Interface replacements in a minibinder against a nucleotidyltransferase

The target was a nucleotidyltransferase: MRDDPGRVLDILEAIDRIDKGAVKGKDFFYHDEMTQVWVIHHLQIIGEAVRGISPEFRMAHPDIPWSEIIGMRNILVHHYFGIDRDAIWKVVEHDLPILKKQFSR

The starting minibinder was: PTAADRVIARLREGYPAEDMVRALEGLNPDDMTDDELKRLVIALLKYILSRDDISDDNDRELWRYFHIFLDAYVDMEARQ

All structures and effects on binding described here were computed predictions, not measurements.

1. The first step made the replacements W63Q/F66Y in helix 4 of the binder, where W63 lay against target Q44 and F66 against target V37 and H41. The variant was predicted to bind worse, so the starting design remained the baseline, the design on which the next step was built. The variant could not be placed reliably on the target, which left the roles of the lost indole ring and the added hydroxyl unresolved.

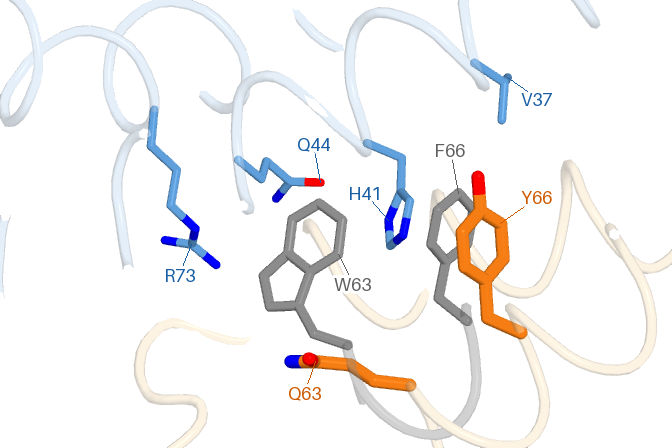
Binder W63Q and F66Y near target V37, H41 and Q44, with old side chains in gray, new ones in orange and target residues in blue. Dashes in these pictures mark polar contacts in a single prediction; the text goes by what most predictions agree on, which may be fewer bonds.

2. K38Y/K46Y/L49I altered helix 3. Binder K38 had touched target M34, K46 had formed a salt bridge with target E33 and rested on F81, and L49 had met target I40 and V77. This combination ranked worse and was dropped. Its binding geometry was uncertain, but tyrosine cannot supply lysine's positive charge, so losing the salt bridge may have contributed.

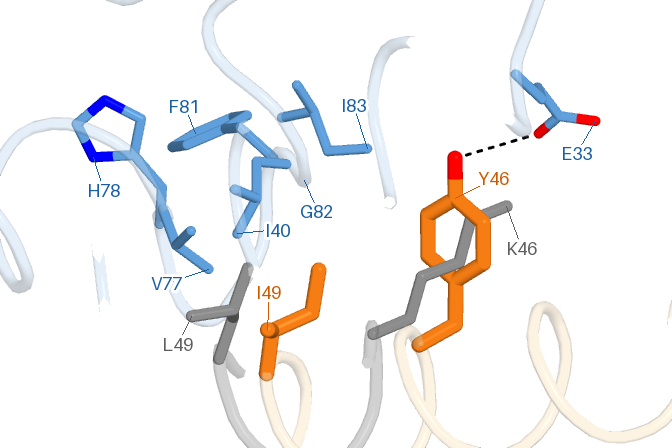
Binder K46Y and L49I beside target E33, I40, V77 and F81.

3. In K38R/D59E, the binder residues replaced were the lysine against target M34 and a helix 4 aspartate that paired with target R73. Predicted binding was about the same, and the baseline stayed. Arginine still lay against the methionine and glutamate kept the salt bridge, suggesting that both sites accepted a longer side chain of the same charge.

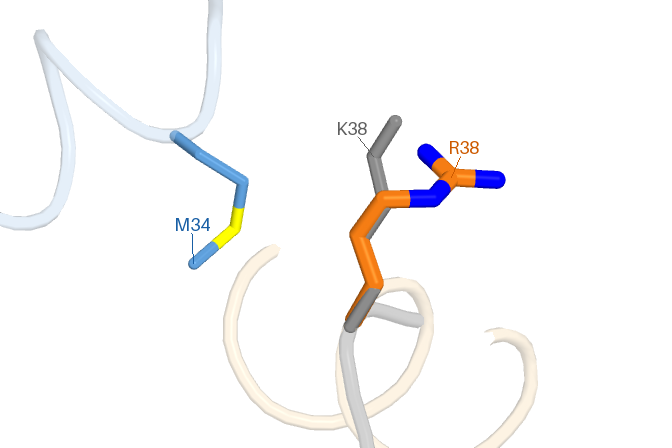
Binder K38R next to target M34.

4. Next came L45A/I48V/R51S. In binder helix 3, L45 had rested on target V37 and I40 and I48 had grazed target R73, while the loop residue R51 had no lasting partner. The variant underperformed in silico and was set aside. No dependable model of the complex emerged. All three side chains became smaller, but the cost could not be assigned to any one of them.

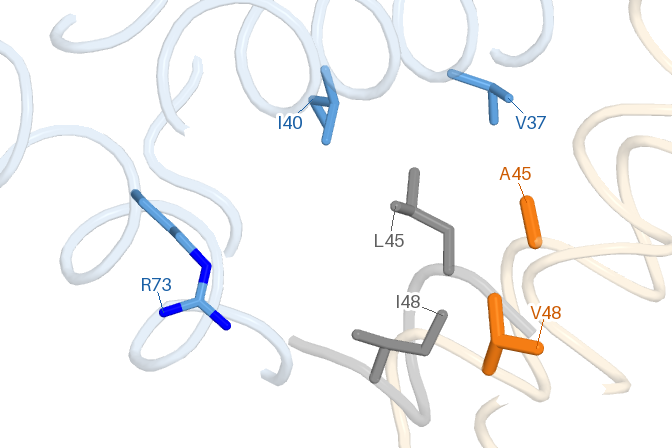
Binder L45A and I48V with target V37, I40 and R73.

5. H67E/D71Y changed helix 4, where binder H67 had leaned on target H41 and hydrogen-bonded to it, and D71 had made no consistent contact. The pair was predicted to boost binding and became the baseline. Binder Y71 hydrogen-bonded to target R17 and lay against W38. Binder E67 still touched target H41 without the hydrogen bond, and binder V41 lost contact with target M34. The tyrosine's new polar and aromatic contacts plausibly outweighed those losses, although neither replacement was tested alone.

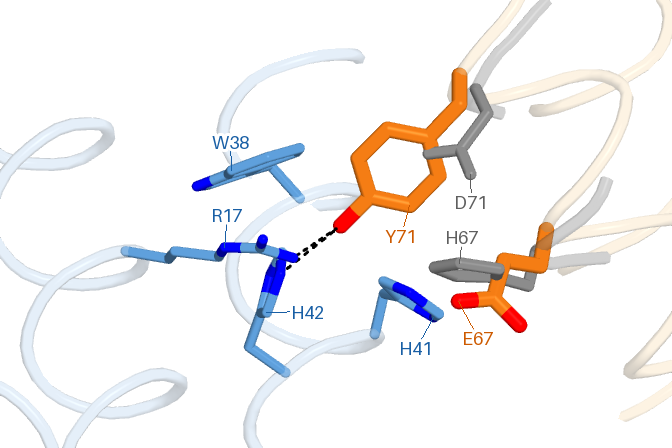
Binder H67E and D71Y among target R17, W38, H41 and H42.

6. K38L/L70S replaced the binder lysine beside target M34 and a helix 4 leucine that nestled against target W38 and H41. The design came out far behind in the prediction and was discarded. Its position on the target was too uncertain to read contacts from. A small, polar serine would probably cover those rings poorly, though the loss of the lysine could also have mattered.

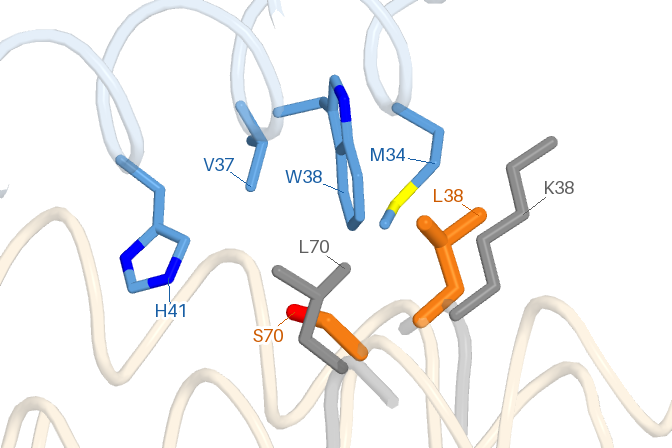
Binder K38L and L70S near target M34, W38 and H41.

7. With K38Y/S50Y, tyrosines entered helix 3 at binder positions that had touched target M34 and F81, respectively. The variant ranked worse, leaving the baseline in place. Binder Y38 kept the contact with target M34, binder V41 regained it, and Y50 met target G82 instead of F81. The bulky rings may have fitted less comfortably, but the contacts gave no clear explanation.

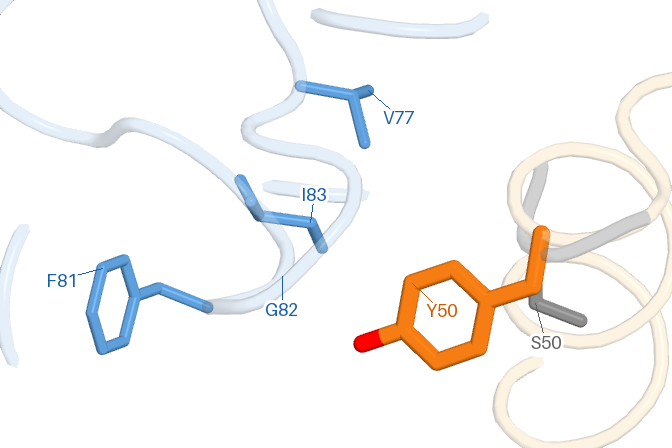
Binder S50Y alongside target V77, F81, G82 and I83.

8. I42L/S50T made two conservative replacements in helix 3, where binder I42 had sat against target E33 and M34, and S50 against target F81. Together they were predicted to diminish binding and were not kept. L42 held the same partners and binder V41 returned to target M34, but T50 had no stable contact, and the salt bridge from binder K46 to target E33 disappeared. Those two losses offered a likely explanation.

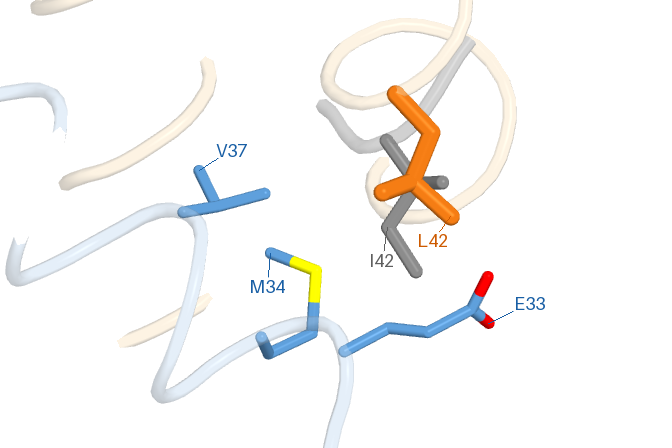
Binder I42L with target E33, M34 and V37.

9. The step D59L/Y71F acted on binder D59, which only brushed target R73 in this baseline, and on Y71, which engaged target R17 and W38. The result was predicted to bind worse, so both old residues stayed. F71 still lay on target W38 but had no hydroxyl to bond with R17, and L59 found no regular partner. Removing polar groups near the two target arginines probably accounted for the decline.

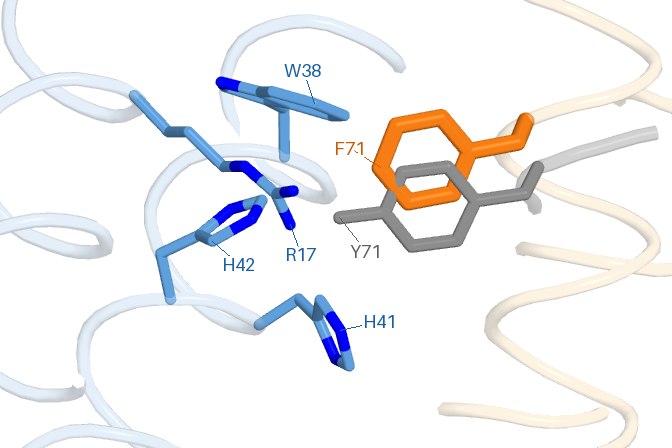
Binder Y71F amid target R17, W38, H41 and H42.

10. I42R/V74A exchanged the binder isoleucine against target E33 and M34 and a helix 4 valine at the edge of target W38. It came out behind in the prediction and went no further. Binder R42 formed a salt bridge with target E33 but left M34, while binder K46 lost its own bridge to that glutamate. The arginine may simply have displaced an existing charge pair at the cost of nonpolar contact. Added packing of binder A74, V41 and Y71 against target W38, M34 and R17, respectively, apparently did not compensate.

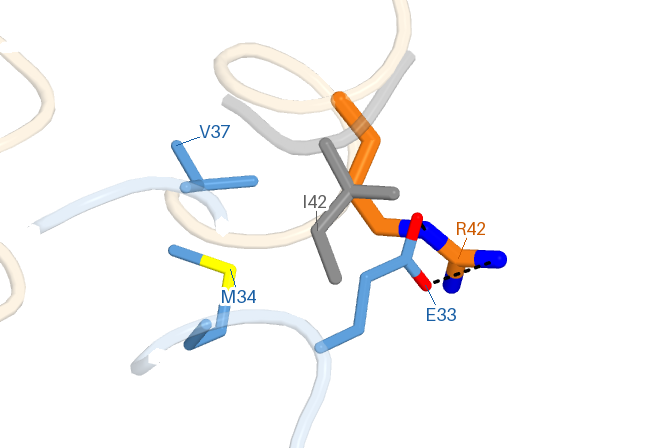
Binder I42R facing target E33, M34 and V37.

11. I42L/L45A/E67H combined two helix 3 replacements with a return to histidine in helix 4. Binder I42 had touched target E33 and M34, L45 target V37 and I40, and E67 target H41. The variant outperformed the baseline in silico, and all three replacements were carried forward. L42 additionally reached target V37, A45 kept only V37, and H67 restored the hydrogen bond to target H41. Binder V41, L49 and W63 gained contacts with target M34, I40 and H41, respectively, so the helices may have settled more snugly. I42L and L45A had each appeared in a losing variant, a reminder that a group's result need not apply to each member.

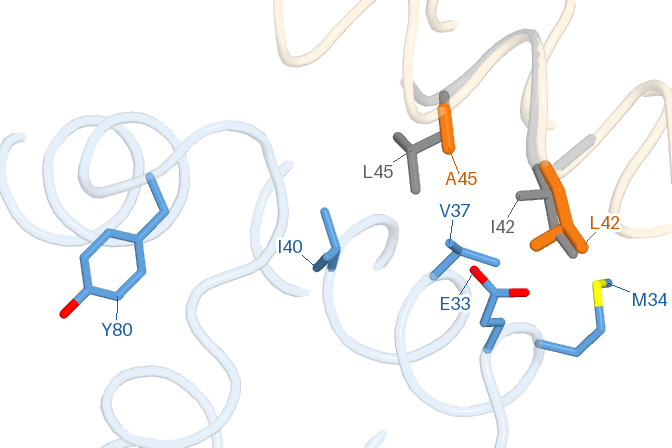
Binder I42L and L45A near target E33, M34, V37 and I40.

12. W63Q/H67S removed two rings from helix 4. Binder W63 had lain across target H41 and Q44, and H67 had touched and hydrogen-bonded to target H41. The design ranked worse and was not adopted. Q63 only skimmed target Q44, S67 hardly reached target H41, and binder L49 lost target I40. Thinner coverage of this target helix was a plausible cause in this baseline.

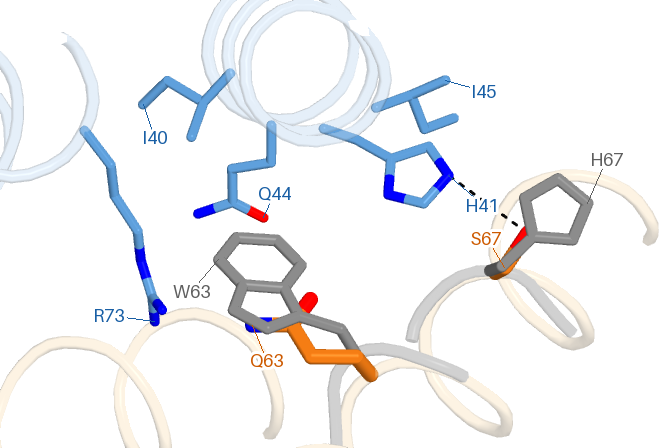
Binder W63Q and H67S opposite target I40, H41 and Q44.

13. D59Q/H67Q put glutamine in place of the binder's salt bridge partner for target R73 and its hydrogen bond partner for target H41. The variant was predicted to bind far worse, and the baseline held. Q67 preserved both packing and hydrogen bonding with target H41, whereas neutral Q59 made only glancing contact with target R73. This pointed to the lost charge pair, although glutamine may also have been an imperfect substitute for histidine.

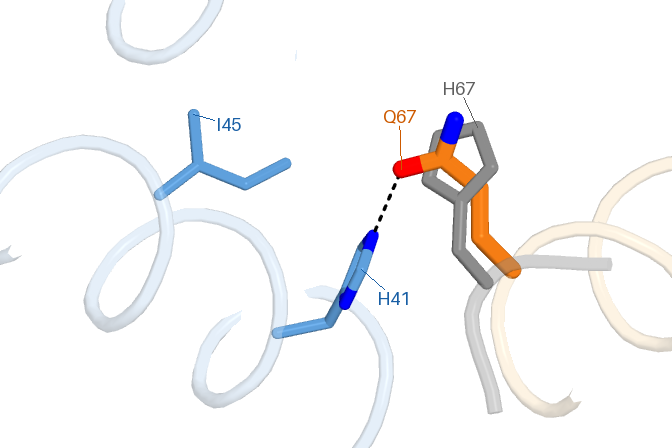
Binder H67Q beside target H41 and I45.

14. D34L/F66L involved binder D34, a helix 3 residue with no persistent target contact, and F66, which rested on target V37 and H41. The pair came out ahead in the prediction and formed the new baseline. Binder L34 remained out of contact and L66 touched only target V37, which gained binder V41 as a partner and lost binder L42. These contacts did not readily explain the gain. Leucine might have fitted better at position 66 or favored the helix at position 34.

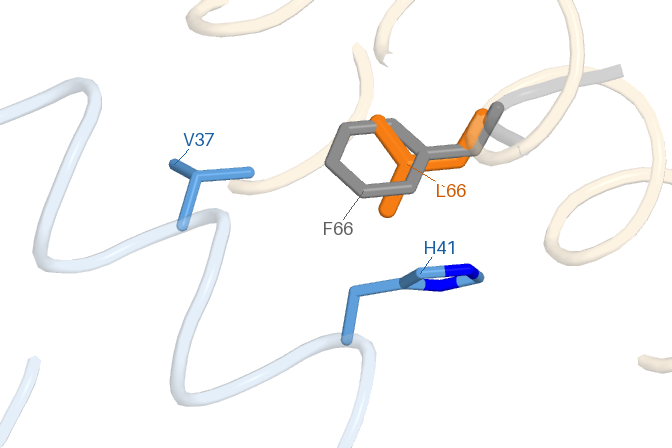
Binder F66L next to target V37 and H41.

15. V41M/L42Y/K46L reworked helix 3, where binder V41 had contacted target M34 and V37, L42 had contacted target E33 and M34, and K46 had paired with target E33. This set ranked far worse and was abandoned. M41 kept its partners, Y42 left target M34 to lie against E33, V37 and I83, and L46 touched target G82. Binder A45 lost target V37, while W63 gained target I40. The missing salt bridge and crowding by the tyrosine were both possible causes.

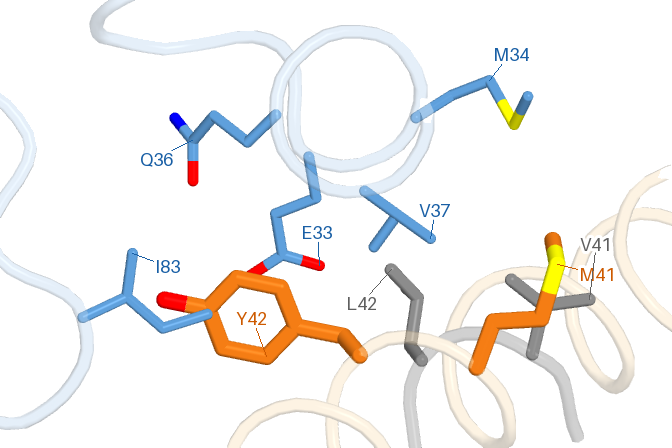
Binder V41M and L42Y among target E33, M34, V37 and I83.

16. In I54Y/H67S/V74Y, binder I54 was a loop residue without a regular partner, H67 was bonded to target H41, and V74 lay against target W38. The prediction was essentially level with the baseline, which was retained. Y54 reached target R73, and S67 hydrogen-bonded to target H41 without the former packing. Y74 kept target W38 and added a hydrogen bond to the backbone of target M34, while binder W63 picked up target I40. The gains may have offset the smaller side chain at position 67, or simply been worth little.

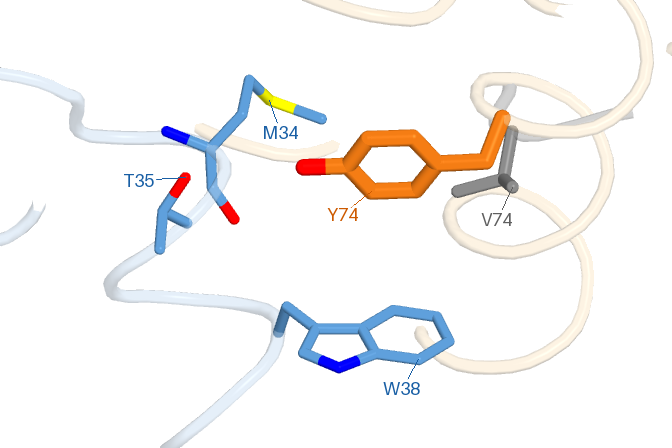
Binder V74Y with target M34, T35 and W38.

17. I54E/W63N changed the same free loop position and the binder tryptophan against target Q44. The variant ranked about the same and did not displace the baseline. E54 found no lasting partner, N63 lightly touched target H41 and Q44, and binder V41 and L66 both lost target V37. The large ring therefore seemed dispensable in this setting, though the contacts did not show why the losses cost so little.

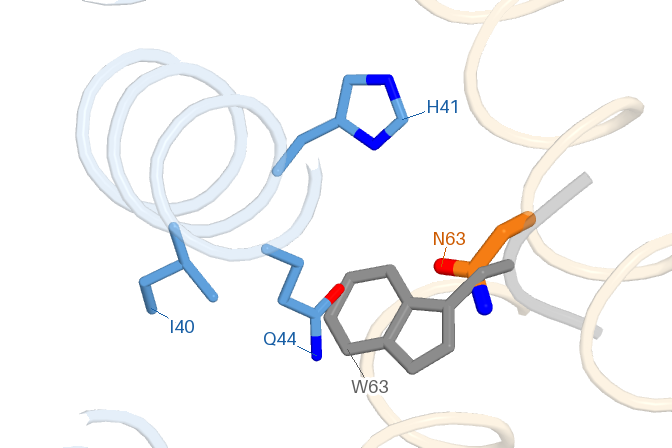
Binder W63N near target I40, H41 and Q44.

18. K38R/N58D/Y65L replaced the binder lysine on target M34 and two helix 4 residues that had no sustained contact with the target. Predicted binding hardly moved, so the baseline stood. R38 stayed on target M34, D58 and L65 remained unengaged, and binder V41 lost target V37. As in step 3, arginine appeared to be an adequate stand-in for lysine, probably because both offer methionine a long aliphatic stem.

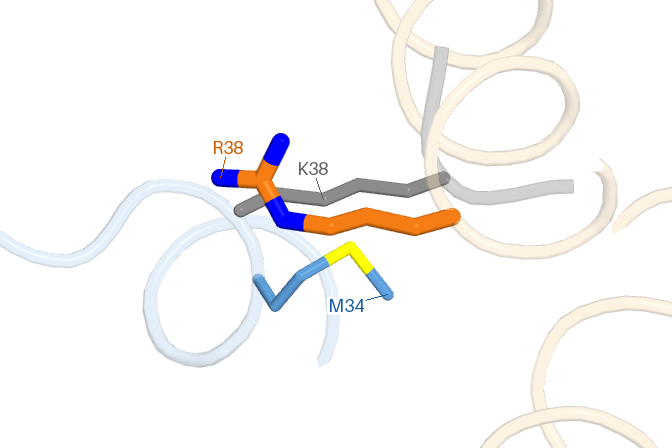
Binder K38R alongside target M34.

19. L42D/L66F exchanged two binder leucines, the first against target E33 and M34 and the second against target V37. The variant underperformed by a wide margin in silico and was rejected. No trustworthy arrangement of the complex was obtained. Aspartate would have put a negative charge beside target E33 and removed nonpolar surface from M34, a likely penalty, although the return to phenylalanine may have added to it.

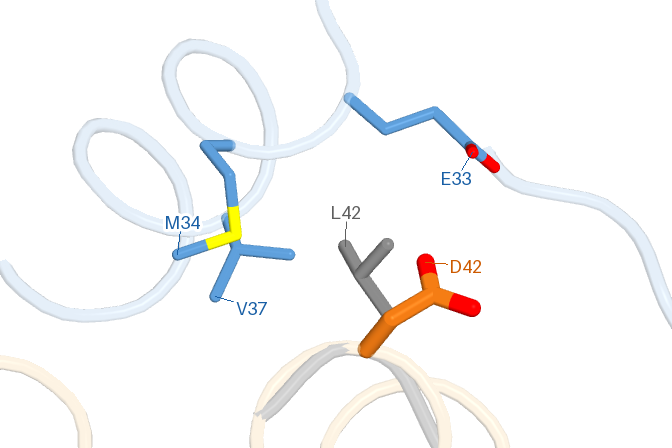
Binder L42D, overlaid on the baseline's pose, with target E33, M34 and V37.

The best design overall came from step 14. It differed from the start by D34L/I42L/L45A/F66L/D71Y, was predicted to bind far better, and had a confidently modelled interface. Its sequence was: PTAADRVIARLREGYPAEDMVRALEGLNPDDMTLDELKRLVLALAKYILSRDDISDDNDRELWRYLHIFLYAYVDMEARQ

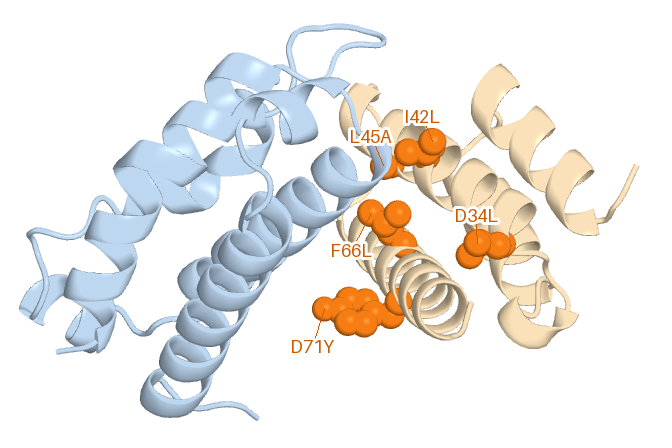
The whole final complex, with the target in pale blue, the binder in pale orange and the side chains that differ from the start as orange spheres.

The predictions favored a binder that covered target M34, V37, W38 and I40 with mostly nonpolar side chains. In helix 3, this meant the aliphatic residues V41, L42, A45 and L49, with lysine or arginine at position 38. In helix 4, binder L66, L70, Y73 and V74 continued that surface. Tyrosine suited binder position 71, offering a ring to target W38 and, in the final model, hydrogen bonds to target R17 and H42.

Around that patch, the favored designs had lysine at binder position 46 for target E33, an acidic residue at 59 for target R73, and, in the best cases, histidine at 67 for target H41. Binder positions 54, 58 and 65 tolerated change, as did 63, 67 and 74 in some combinations. Because replacements always came in groups, the cautions are inferences: the predictions disfavored variants that neutralized position 46 or 59, placed a charged or aromatic residue at 42, enlarged S50, put serine at 70, or removed the hydroxyl from Y71.